The target is a transglycosylase from an unclassified Caudoviricetes virus, possibly a single domain of it.

Target sequence: MDKMRLSCDVCHKGFVLADIKTEIMEDDITIEHGYLKCPHCGHVYTVYYADVEYRQNINRFTELQDELHKLKGVCKRKKYMTADDFKLAYNAESKAREIMDEQKRISSKNKMITAKYKERYEGEPVCQK

Starting minibinder sequence: QEEEEEEDISAAEFREIMKEGFNILISFLSEETGDGQVISLSFLVKALEPFFDESAVDVFKKRKNGGGGKKELLRRARIIIRRVAR

Here is the predicted structure of the unmutated complex.
Amino acid sequence: MDKMRLSCDVCHKGFVLADIKTEIMEDDITIEHGYLKCPHCGHVYTVYYADVEYRQNINRFTELQDELHKLKGVCKRKKYMTADDFKLAYNAESKAREIMDEQKRISSKNKMITAKYKERYEGEPVCQK
Amino acid sequence: QEEEEEEDISAAEFREIMKEGFNILISFLSEETGDGQVISLSFLVKALEPFFDESAVDVFKKRKNGGGGKKELLRRARIIIRRVAR
């Protein structure tokens, strides 16, 4: 009863939510495809494609997030600020900005990776093997 | 073998992260849409893509460190969903 009701955009039939499905691609075992599938017509809705680089990028993003947490503690908790305190806060803020910029680049790379595989595997929906 | 799993985010760990993010977003959509509303699969997928690309890592880290960030992550999910629905 507390399950969300979904409808398929192709066959328009309703159903109750199933778990996200995953498969390893036949032509490259390093690529994992995460998707939803209509139980009535079988239409596939892609959520992600993840290869080794994609997963490494997530790990790197997470490492940077841990570093960012440490820096934000440093630059925010001063009641009195000496000249040395201002230098520390400025350096921490500058480093935090560099980290966030790197995270942005990593996120952009993953968006490109997923888009590449979507085009590769879904730009040719013909099953004529 | 599972050497890549130990060196990097393993495929199994990655699937758990994606599954957890999926469950969080579904829970939010259930709360926002209320009783009787049906959500298309296309809309759900459109919400999931940016959610994972922009917020999913933060979701999983804040869940691991405690429940304090769940409220913030739900707010982010609402913003993303409104952007997609528009």
């Amino acid at each position: 009863m507390d399950k969300m009701r979904l409808s398929c955009d192709v066959c328009h039939k309703g159903f109750v939510l199933a778990d996200i499905k995953t498969e390893i691609m036949e032509d490259d075992i390093t690529i994992e495809h995460g998707y939803l599938k209509c139980p009535h017509c079988g239409h596939v809705y892609t959520v992600y494609y993840a290869d080794v680089e994609y997963r490494q990028n997530i790990n790197r993003f997470t490492e940077l997030q841990d570093e960012l947490h440490k820096l934000k503690g440093v630059c925010k908790r001063k009641k009195y600020m000496t000249a040395d305190d201002f230098k520390l806060a400025y350096n921490a803020e500058s480093k935090a900005r560099e980290i966030m910029d790197e995270q942005k680049r990593i996120s952009s790379k993953n968006k490109m990776i997923t888009a590449k595989y979507k085009e590769r595997y879904e730009g040719e929906p013909v099953c004529q093997k | 073998q599972e050497e890549e799993e130990e060196e990097d985010i393993s495929a199994a760990e990655f699937r758990e992260i994606m599954k957890e993010g999926f469950n969080i977003l579904i829970s939010f959509l259930s709360e926002e849409t209320g009783d009787g509303q049906v959500i298309s699969l296309s809309f759900l997928v459109k919400a999931l893509e940016p959610f994972f690309d922009e917020s999913a890592v933060d979701v999983f880290k804040k869940r691991k460190n405690g429940g304090g960030g769940k409220k913030e992550l739900l707010r982010r999910a609402r913003i993303i969903i409104r952007r997609v629905a528009r």

All structures and binding outcomes described here come from computational prediction, and none has been measured.

The first design carries K61Y and is predicted to bind about as well as the starting binder, which remains the reference, the best design so far. In the binder's second helix, Lys61 lies against target Thr62 and forms a salt bridge with target Asp66. Tyrosine touches both and hydrogen-bonds to the aspartate, so one polar interaction appears to stand in for another.

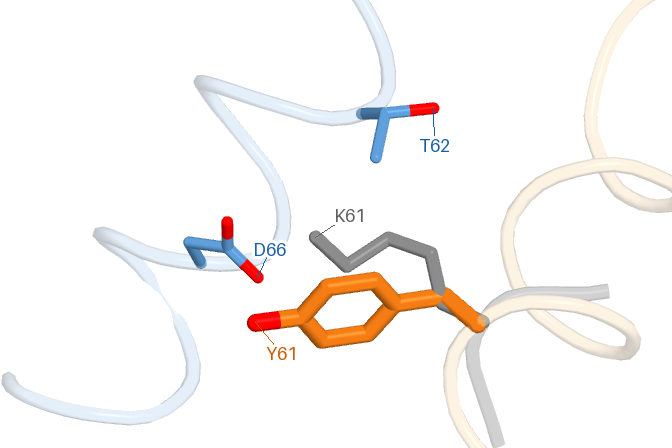
K61Y beside target Thr62 and Asp66, with the old binder laid onto the new pose, the old side chain gray, the new one orange and target residues blue. These views use one predicted model apiece and draw its polar contacts as dashes; the discussion ignores those that don't recur across predictions.

Pairing L44V with K61Y also leaves predicted binding about the same. Binder Leu44, in the second helix, rests on target Leu6 and Leu36, which the shorter valine scarcely reaches. Binder Tyr61 here retains only the contact with target Thr62. Some loosening at these two positions seems tolerable, but neither substitution is kept.

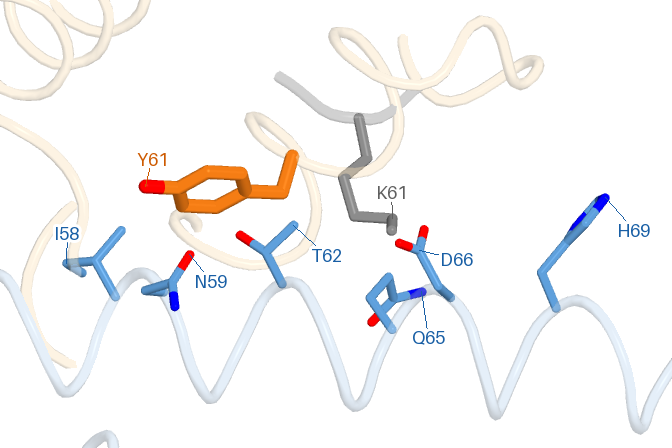
K61Y among target Thr62, Gln65, Asp66 and His69.

With F14W and D58L, predicted binding is essentially unchanged, and the reference stands. Phe14, in the binder's first helix, sits among target Tyr48, Ala50, Tyr54 and Arg55, whereas tryptophan leans on target Arg55 and Ile58. Binder Asp58 only grazes target Gln65, and leucine finds no steady partner. Binder Phe52 gains contact with target Tyr48 while binder Lys61 loses its salt bridge, so gains and losses may cancel.

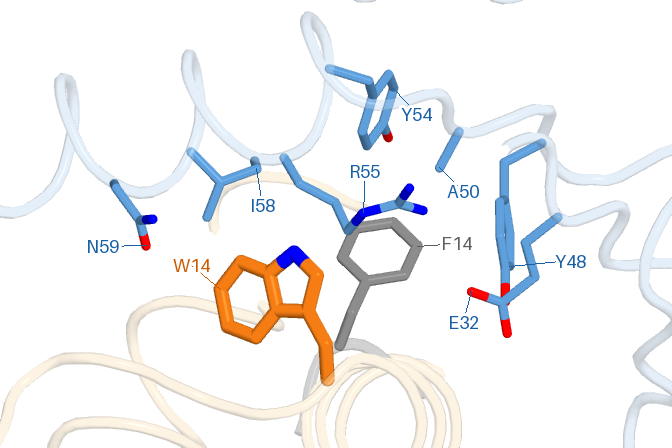
F14W with target Tyr48, Ala50, Tyr54, Arg55 and Ile58.

A design combining V38T and D58N is predicted to bind on a par with the reference and is not adopted. Val38, in a binder loop, lies along target Arg5, Leu6 and Ser7. Threonine has a similar branched shape and still touches the latter two, which may explain why it is tolerated. Binder Asn58 meets target Thr62 without evident benefit.

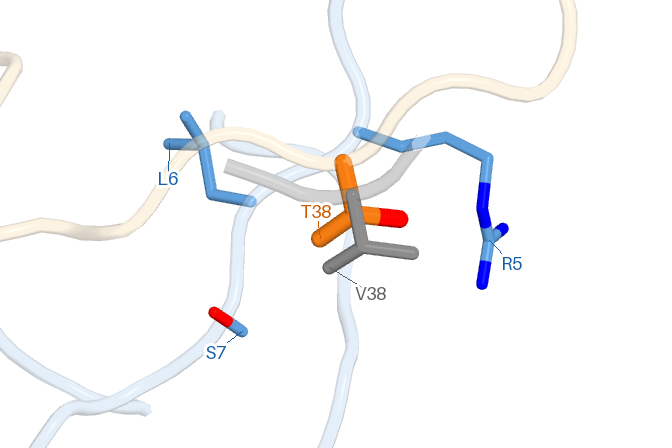
V38T alongside target Arg5, Leu6 and Ser7.

The I39N design is predicted to bind worse. In the reference, binder Ile39 pairs its loop backbone with those of target Arg5 and Ser7, while its side chain covers target Met4 and Leu6. The variant cannot be placed reliably on the target, so its contacts are unknown. A polar amide is probably a poor match for these nonpolar neighbours.

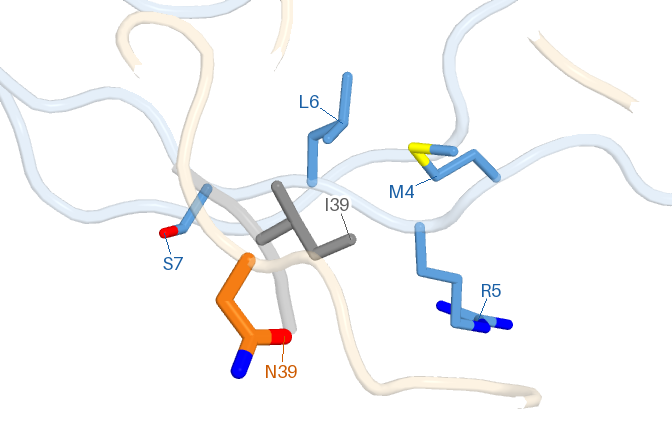
I39N near target Met4, Arg5, Leu6 and Ser7.

S42A makes no appreciable difference to predicted binding and is set aside. Ser42, early in the binder's second helix, hydrogen-bonds to target Asp9 through its backbone, and alanine does the same. The serine hydroxyl therefore appears dispensable.

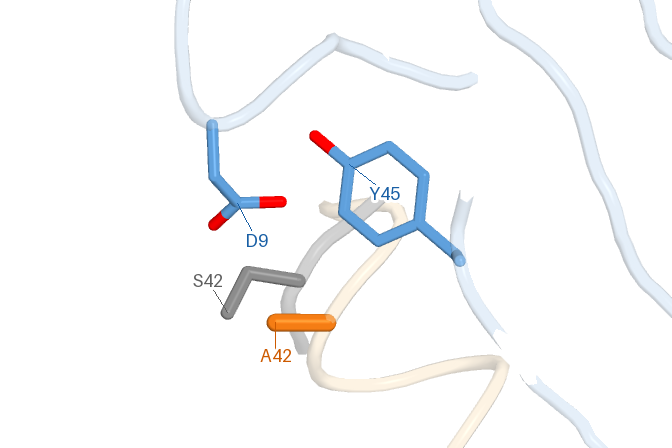
S42A with target Asp9 and Tyr45.

Together, I9V, L41N and V57L give a design predicted to bind worse. In the reference, the binder's loop residue Ile9 touches target Ile58 and Asn59. In its second helix, Leu41 nestles against target Phe15, Leu36 and Tyr45, and Val57 meets target Ile58, Phe61 and Thr62. No dependable complex emerges for the variant. Placing asparagine in the leucine's hydrophobic surroundings is a plausible cause, although the three effects cannot be separated.

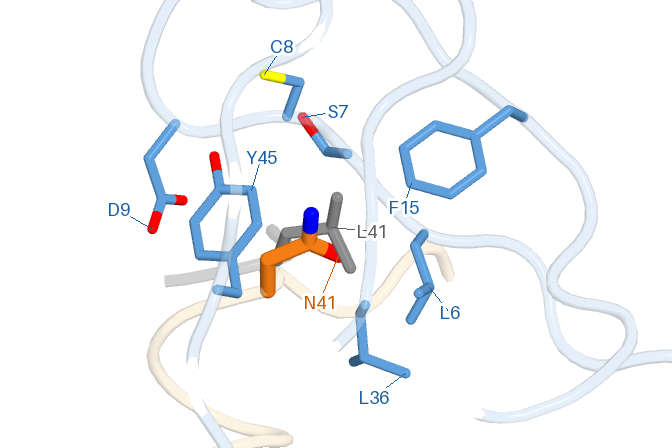
L41N among target Leu6, Phe15, Leu36 and Tyr45.

The design with V45T, V57G and K71E is predicted to bind better and becomes the reference, carrying all three forward. In the binder's second helix, Val45 touches target Tyr45, whereas threonine touches target Val47. Glycine at binder position 57 gives up the valine's packing and only brushes target Ile58 and Thr62. Position 71, in the binder's third helix, has no steady target contact with either charge. Elsewhere, binder Leu41, Leu48 and Phe52 gain contacts with target Cys38, Leu36 and Ile20, respectively. The second helix may settle more closely onto the hydrophobic surface, but no single substitution can be credited.

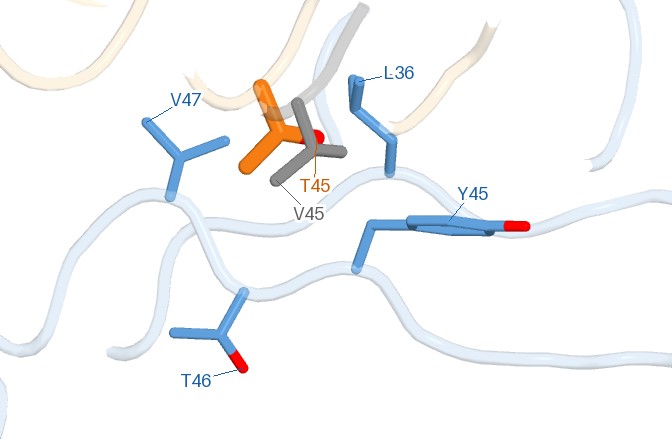
V45T beside target Leu36, Tyr45, Thr46 and Val47.

Adding I9Q, L41E and K61Y yields a design predicted to bind far worse. Binder Leu41 is surrounded by target Leu6, Phe15, Leu36, Cys38 and Tyr45, and its backbone bonds to target Ser7 and Asp9. Glutamate retains only the tyrosine contact, and binder Thr45, Leu48 and Phe52 also lose packing. Binder Gln9 has no steady partner where isoleucine had marginal ones, while binder Tyr61 trades the salt bridge for a hydrogen bond to target His69. The cost of burying a charge at binder position 41 is the likeliest explanation, though it is not isolated.

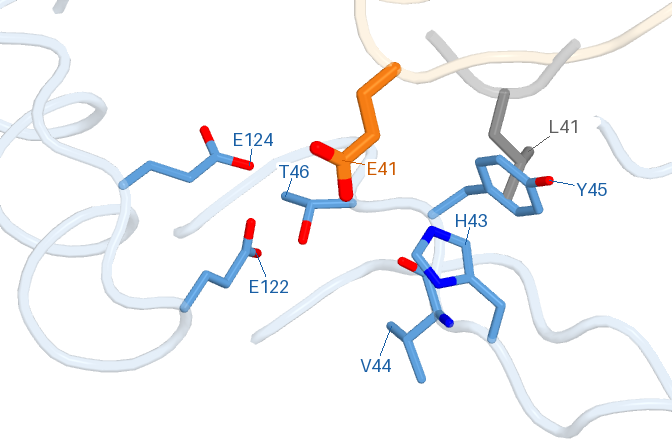
L41E with target His43, Val44, Tyr45 and Thr46, the old binder superimposed on the new pose.

A design bearing S30V, L41I and E72I is predicted to bind worse. Binder Ile41 still reaches target Leu6, Leu36 and Tyr45, but loses target Phe15 and Cys38 and the backbone bond to target Asp9. Val30, in the binder's first helix, contacts target Met4 more firmly than serine does, and position 72 in its third helix stays off the interface. Isoleucine is hydrophobic too but branches nearer the backbone, which suggests that shape matters at binder position 41, although the other substitutions may contribute.

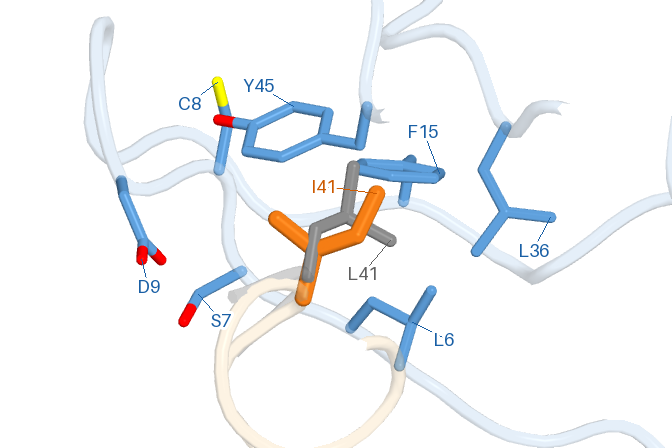
L41I with target Leu6, Asp9, Phe15, Leu36 and Tyr45.

With F14W, S30H and T45W, the binder is predicted to bind far worse. All three enlarge a binder side chain: Phe14 beside target Tyr48 and Tyr54, Ser30 near target Met4, and Thr45 against target Val47. The resulting pose is too uncertain to interpret. Because F14W is tolerated in an earlier combination, crowding by tryptophan at position 45 is a reasonable but unproven suspect.

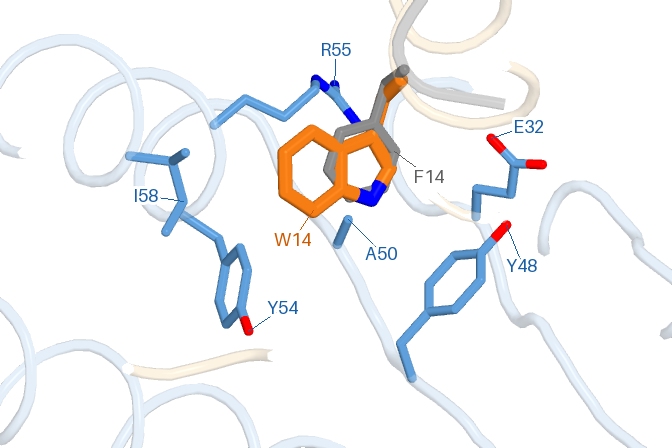
F14W near target Glu32, Tyr48, Tyr54 and Arg55.

D53N alone produces a design predicted to bind better, which becomes the new reference. Asp53, in the binder's second helix, hydrogen-bonds to target Tyr54. Asparagine keeps that bond and adds one to target Asn110, while binder Lys61 loses contact with target Thr62. An amide can donate as well as accept hydrogen bonds and is less costly to shield from water than a carboxylate, and either property could explain the gain.

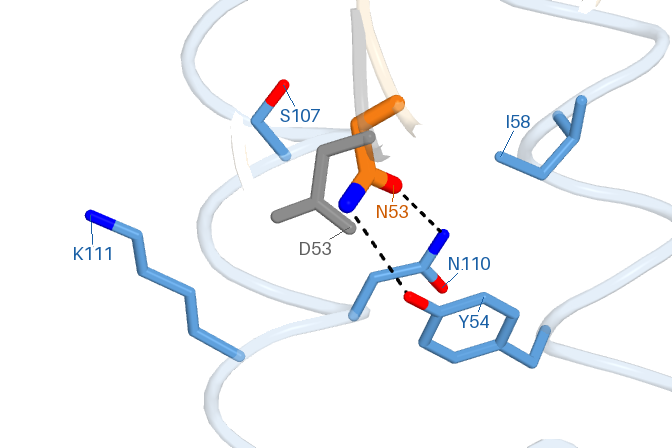
D53N among target Tyr54, Ile58, Ser107 and Asn110.

The single substitution L41Q gives a design predicted to bind far worse. Glutamine preserves the backbone bonds to target Ser7 and Asp9 and still touches target Leu6, Phe15 and Tyr45, but loses target Leu36 and Cys38. New contacts from binder Phe22, Ile26 and Leu44 to target Leu17 do not compensate. This design isolates binder position 41 and suggests that the pocket needs a well-fitted nonpolar side chain even when the backbone bonds are intact.

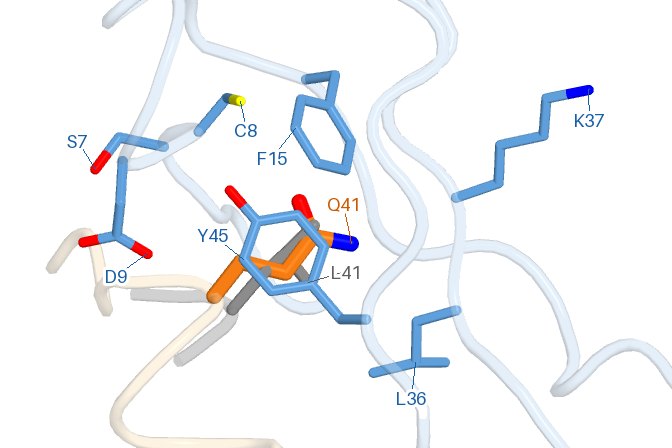
L41Q with target Ser7, Asp9, Phe15, Leu36 and Tyr45.

When R15H and E54D are combined, the design is predicted to bind far worse. Arg15, in the binder's first helix, forms a salt bridge with target Glu32, which histidine replaces with hydrogen bonds to target Thr22 and Glu32. Glu54, in the binder's second helix, lies against target Phe61, whereas the shorter aspartate bonds to target Ser107. Neighbouring binder Asn53 also loses its bond to target Asn110. Any of these losses could matter, and a new salt bridge from binder Lys19 to target Asp19 does not offset them.

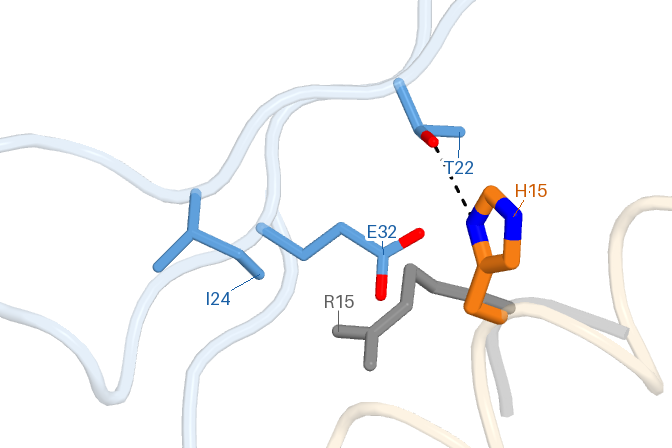
R15H beside target Thr22, Ile24 and Glu32.

The combination of A11P, K19R and S30Q is predicted to bind much like the reference and is not retained. All three lie in the binder's first helix. Proline, like alanine, only skims target Glu32 and Arg55. Arginine turns the lysine's contact with target Asp19 into a salt bridge, and glutamine reaches further than serine onto target Met4. The contacts do not explain why these additions bring no gain.

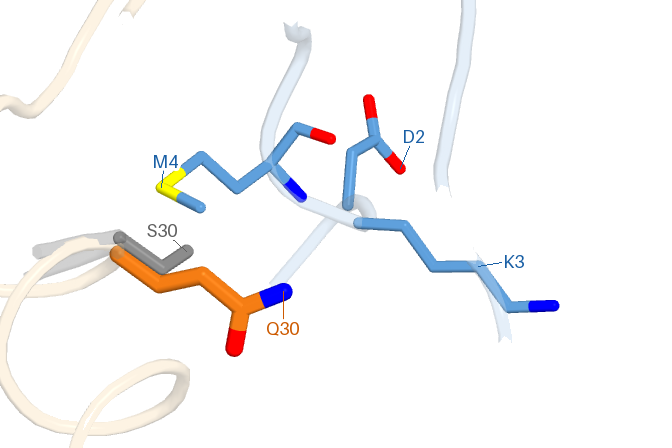
S30Q near target Asp2, Lys3 and Met4.

A design with L41F, N53F and K61M is predicted to bind far worse. It has no trustworthy modelled placement, so only the old contacts offer guidance. Phenylalanine may overfill the pocket that holds binder Leu41. The other new side chains cannot reproduce the hydrogen bonds from binder Asn53 to target Tyr54 and Asn110, or the salt bridge from binder Lys61 to target Asp66. Each change could contribute.

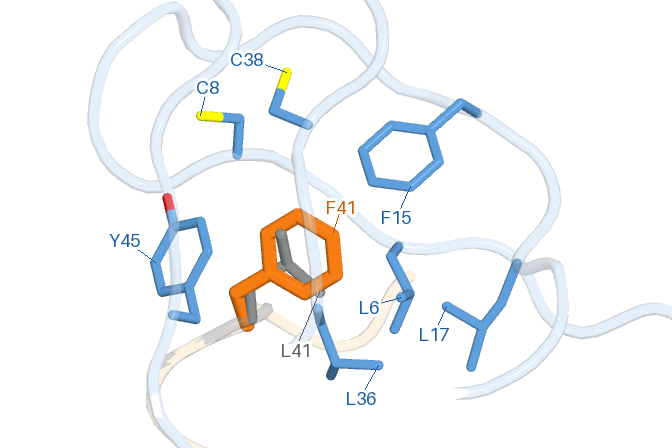
L41F among target Leu6, Phe15, Leu36, Cys38 and Tyr45.

Predicted binding holds level with I39M and F52N, so the reference is unchanged. Methionine maintains the loop's backbone pairing with target Arg5 and Ser7 and touches target Leu6, though no longer target Met4. Set against I39N, this suggests that binder position 39 needs nonpolar character more than an exact shape. Phe52, in the binder's second helix, covers target Ile20, Val47 and Tyr48, whereas asparagine hardly reaches the valine. New contacts from binder Ile9 and Phe22 may balance that loss.

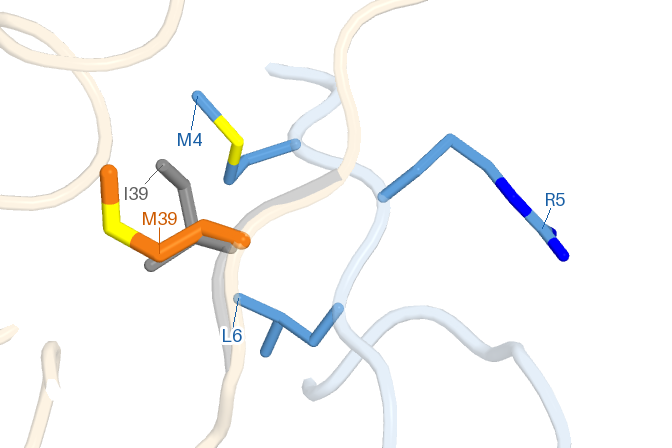
I39M alongside target Met4, Arg5 and Leu6.

With A11R and M18V, both in the binder's first helix, the design is predicted to bind better and takes over as the reference. Where alanine makes only glancing contact, binder Arg11 hydrogen-bonds to the backbone of target Ile29 and Thr30, despite the nearby positive charge of target Arg55. Binder Val18 keeps the methionine's contact with target Tyr48 and adds target Ile20. Binder Glu49 also comes to rest on target Tyr48 and Tyr54. The longer polar reach and the added packing may both help, but their shares are unresolved.

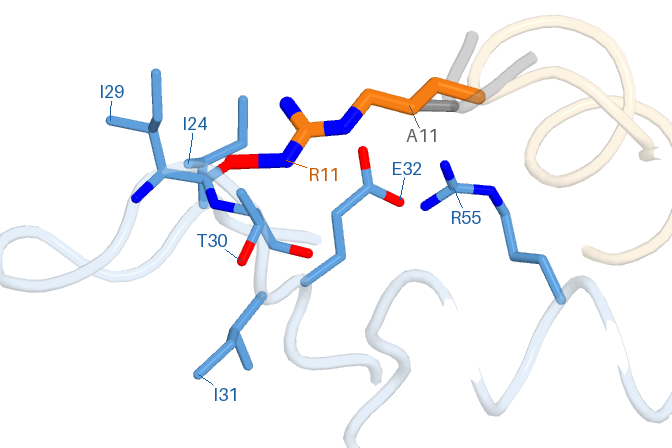
A11R with target Ile29, Thr30, Glu32 and Arg55.

The design carrying I9L and K61Y is predicted to bind worse. Binder Leu9 keeps the isoleucine's backbone bond to target Arg55 and its contact with target Ile58. In this reference, binder Lys61 both forms a salt bridge with target Asp66 and hydrogen-bonds to target His69, while tyrosine merely lies against target Thr62, Gln65 and Asp66. Binder Glu49 also loses its bond to target Tyr54, though it gains a salt bridge to target Lys118. The lysine may have more to lose here than in the starting binder, where K61Y is neutral, but I9L could also be responsible.

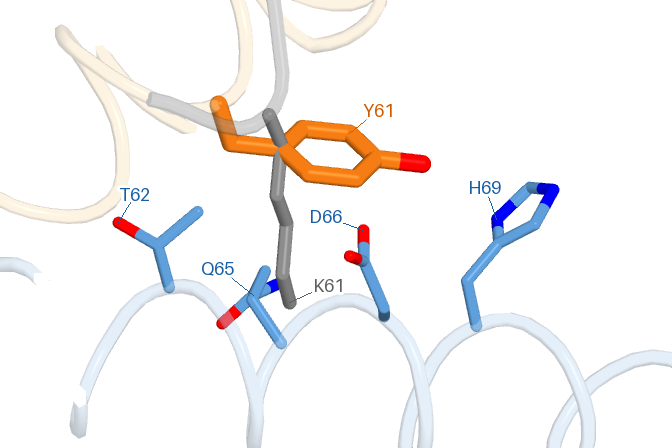
K61Y with target Thr62, Gln65, Asp66 and His69, the old binder overlaid on the new pose.

The best design overall carries A11R, M18V, V45T, D53N, V57G and K71E. It is predicted to bind far better than the starting binder, and its interface is modelled with confidence.

Final sequence: QEEEEEEDISRAEFREIVKEGFNILISFLSEETGDGQVISLSFLTKALEPFFNESAGDVFKKRKNGGGGKEELLRRARIIIRRVAR

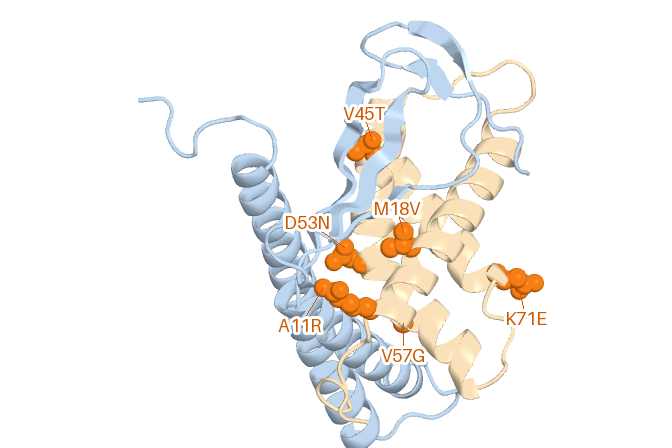
The whole final complex, with the target pale blue, the binder pale orange and the side chains that differ from the start as orange spheres.

The predictions most clearly favor leucine at binder position 41, filling the pocket formed by target Leu6, Phe15, Leu36, Cys38 and Tyr45. Beside it, they favor a nonpolar residue such as isoleucine or methionine at binder position 39, with the backbone of this segment bonded to target Arg5, Ser7 and Asp9. Binder Phe14, Val18, Phe22, Leu44, Leu48 and Phe52 extend the hydrophobic face, although positions 14, 44 and 52 each tolerate a change in at least one combination. Small residues at binder positions 45 and 57, threonine and glycine, are favored as a set with Glu71.

Around this core, the predictions favor a neutral amide at binder position 53, linking target Tyr54 and Asn110. They also favor binder Arg11, introduced with Val18, reaching the target backbone at Ile29 and Thr30, and they support keeping binder Arg15 and Lys61 opposite target Glu32 and Asp66. They disfavor polar side chains at binder positions 39 and 41. On the weaker evidence of combined substitutions, they also argue against a charged, bulkier or differently branched residue at binder position 41, and against large aromatic residues at binder positions 45 and 53.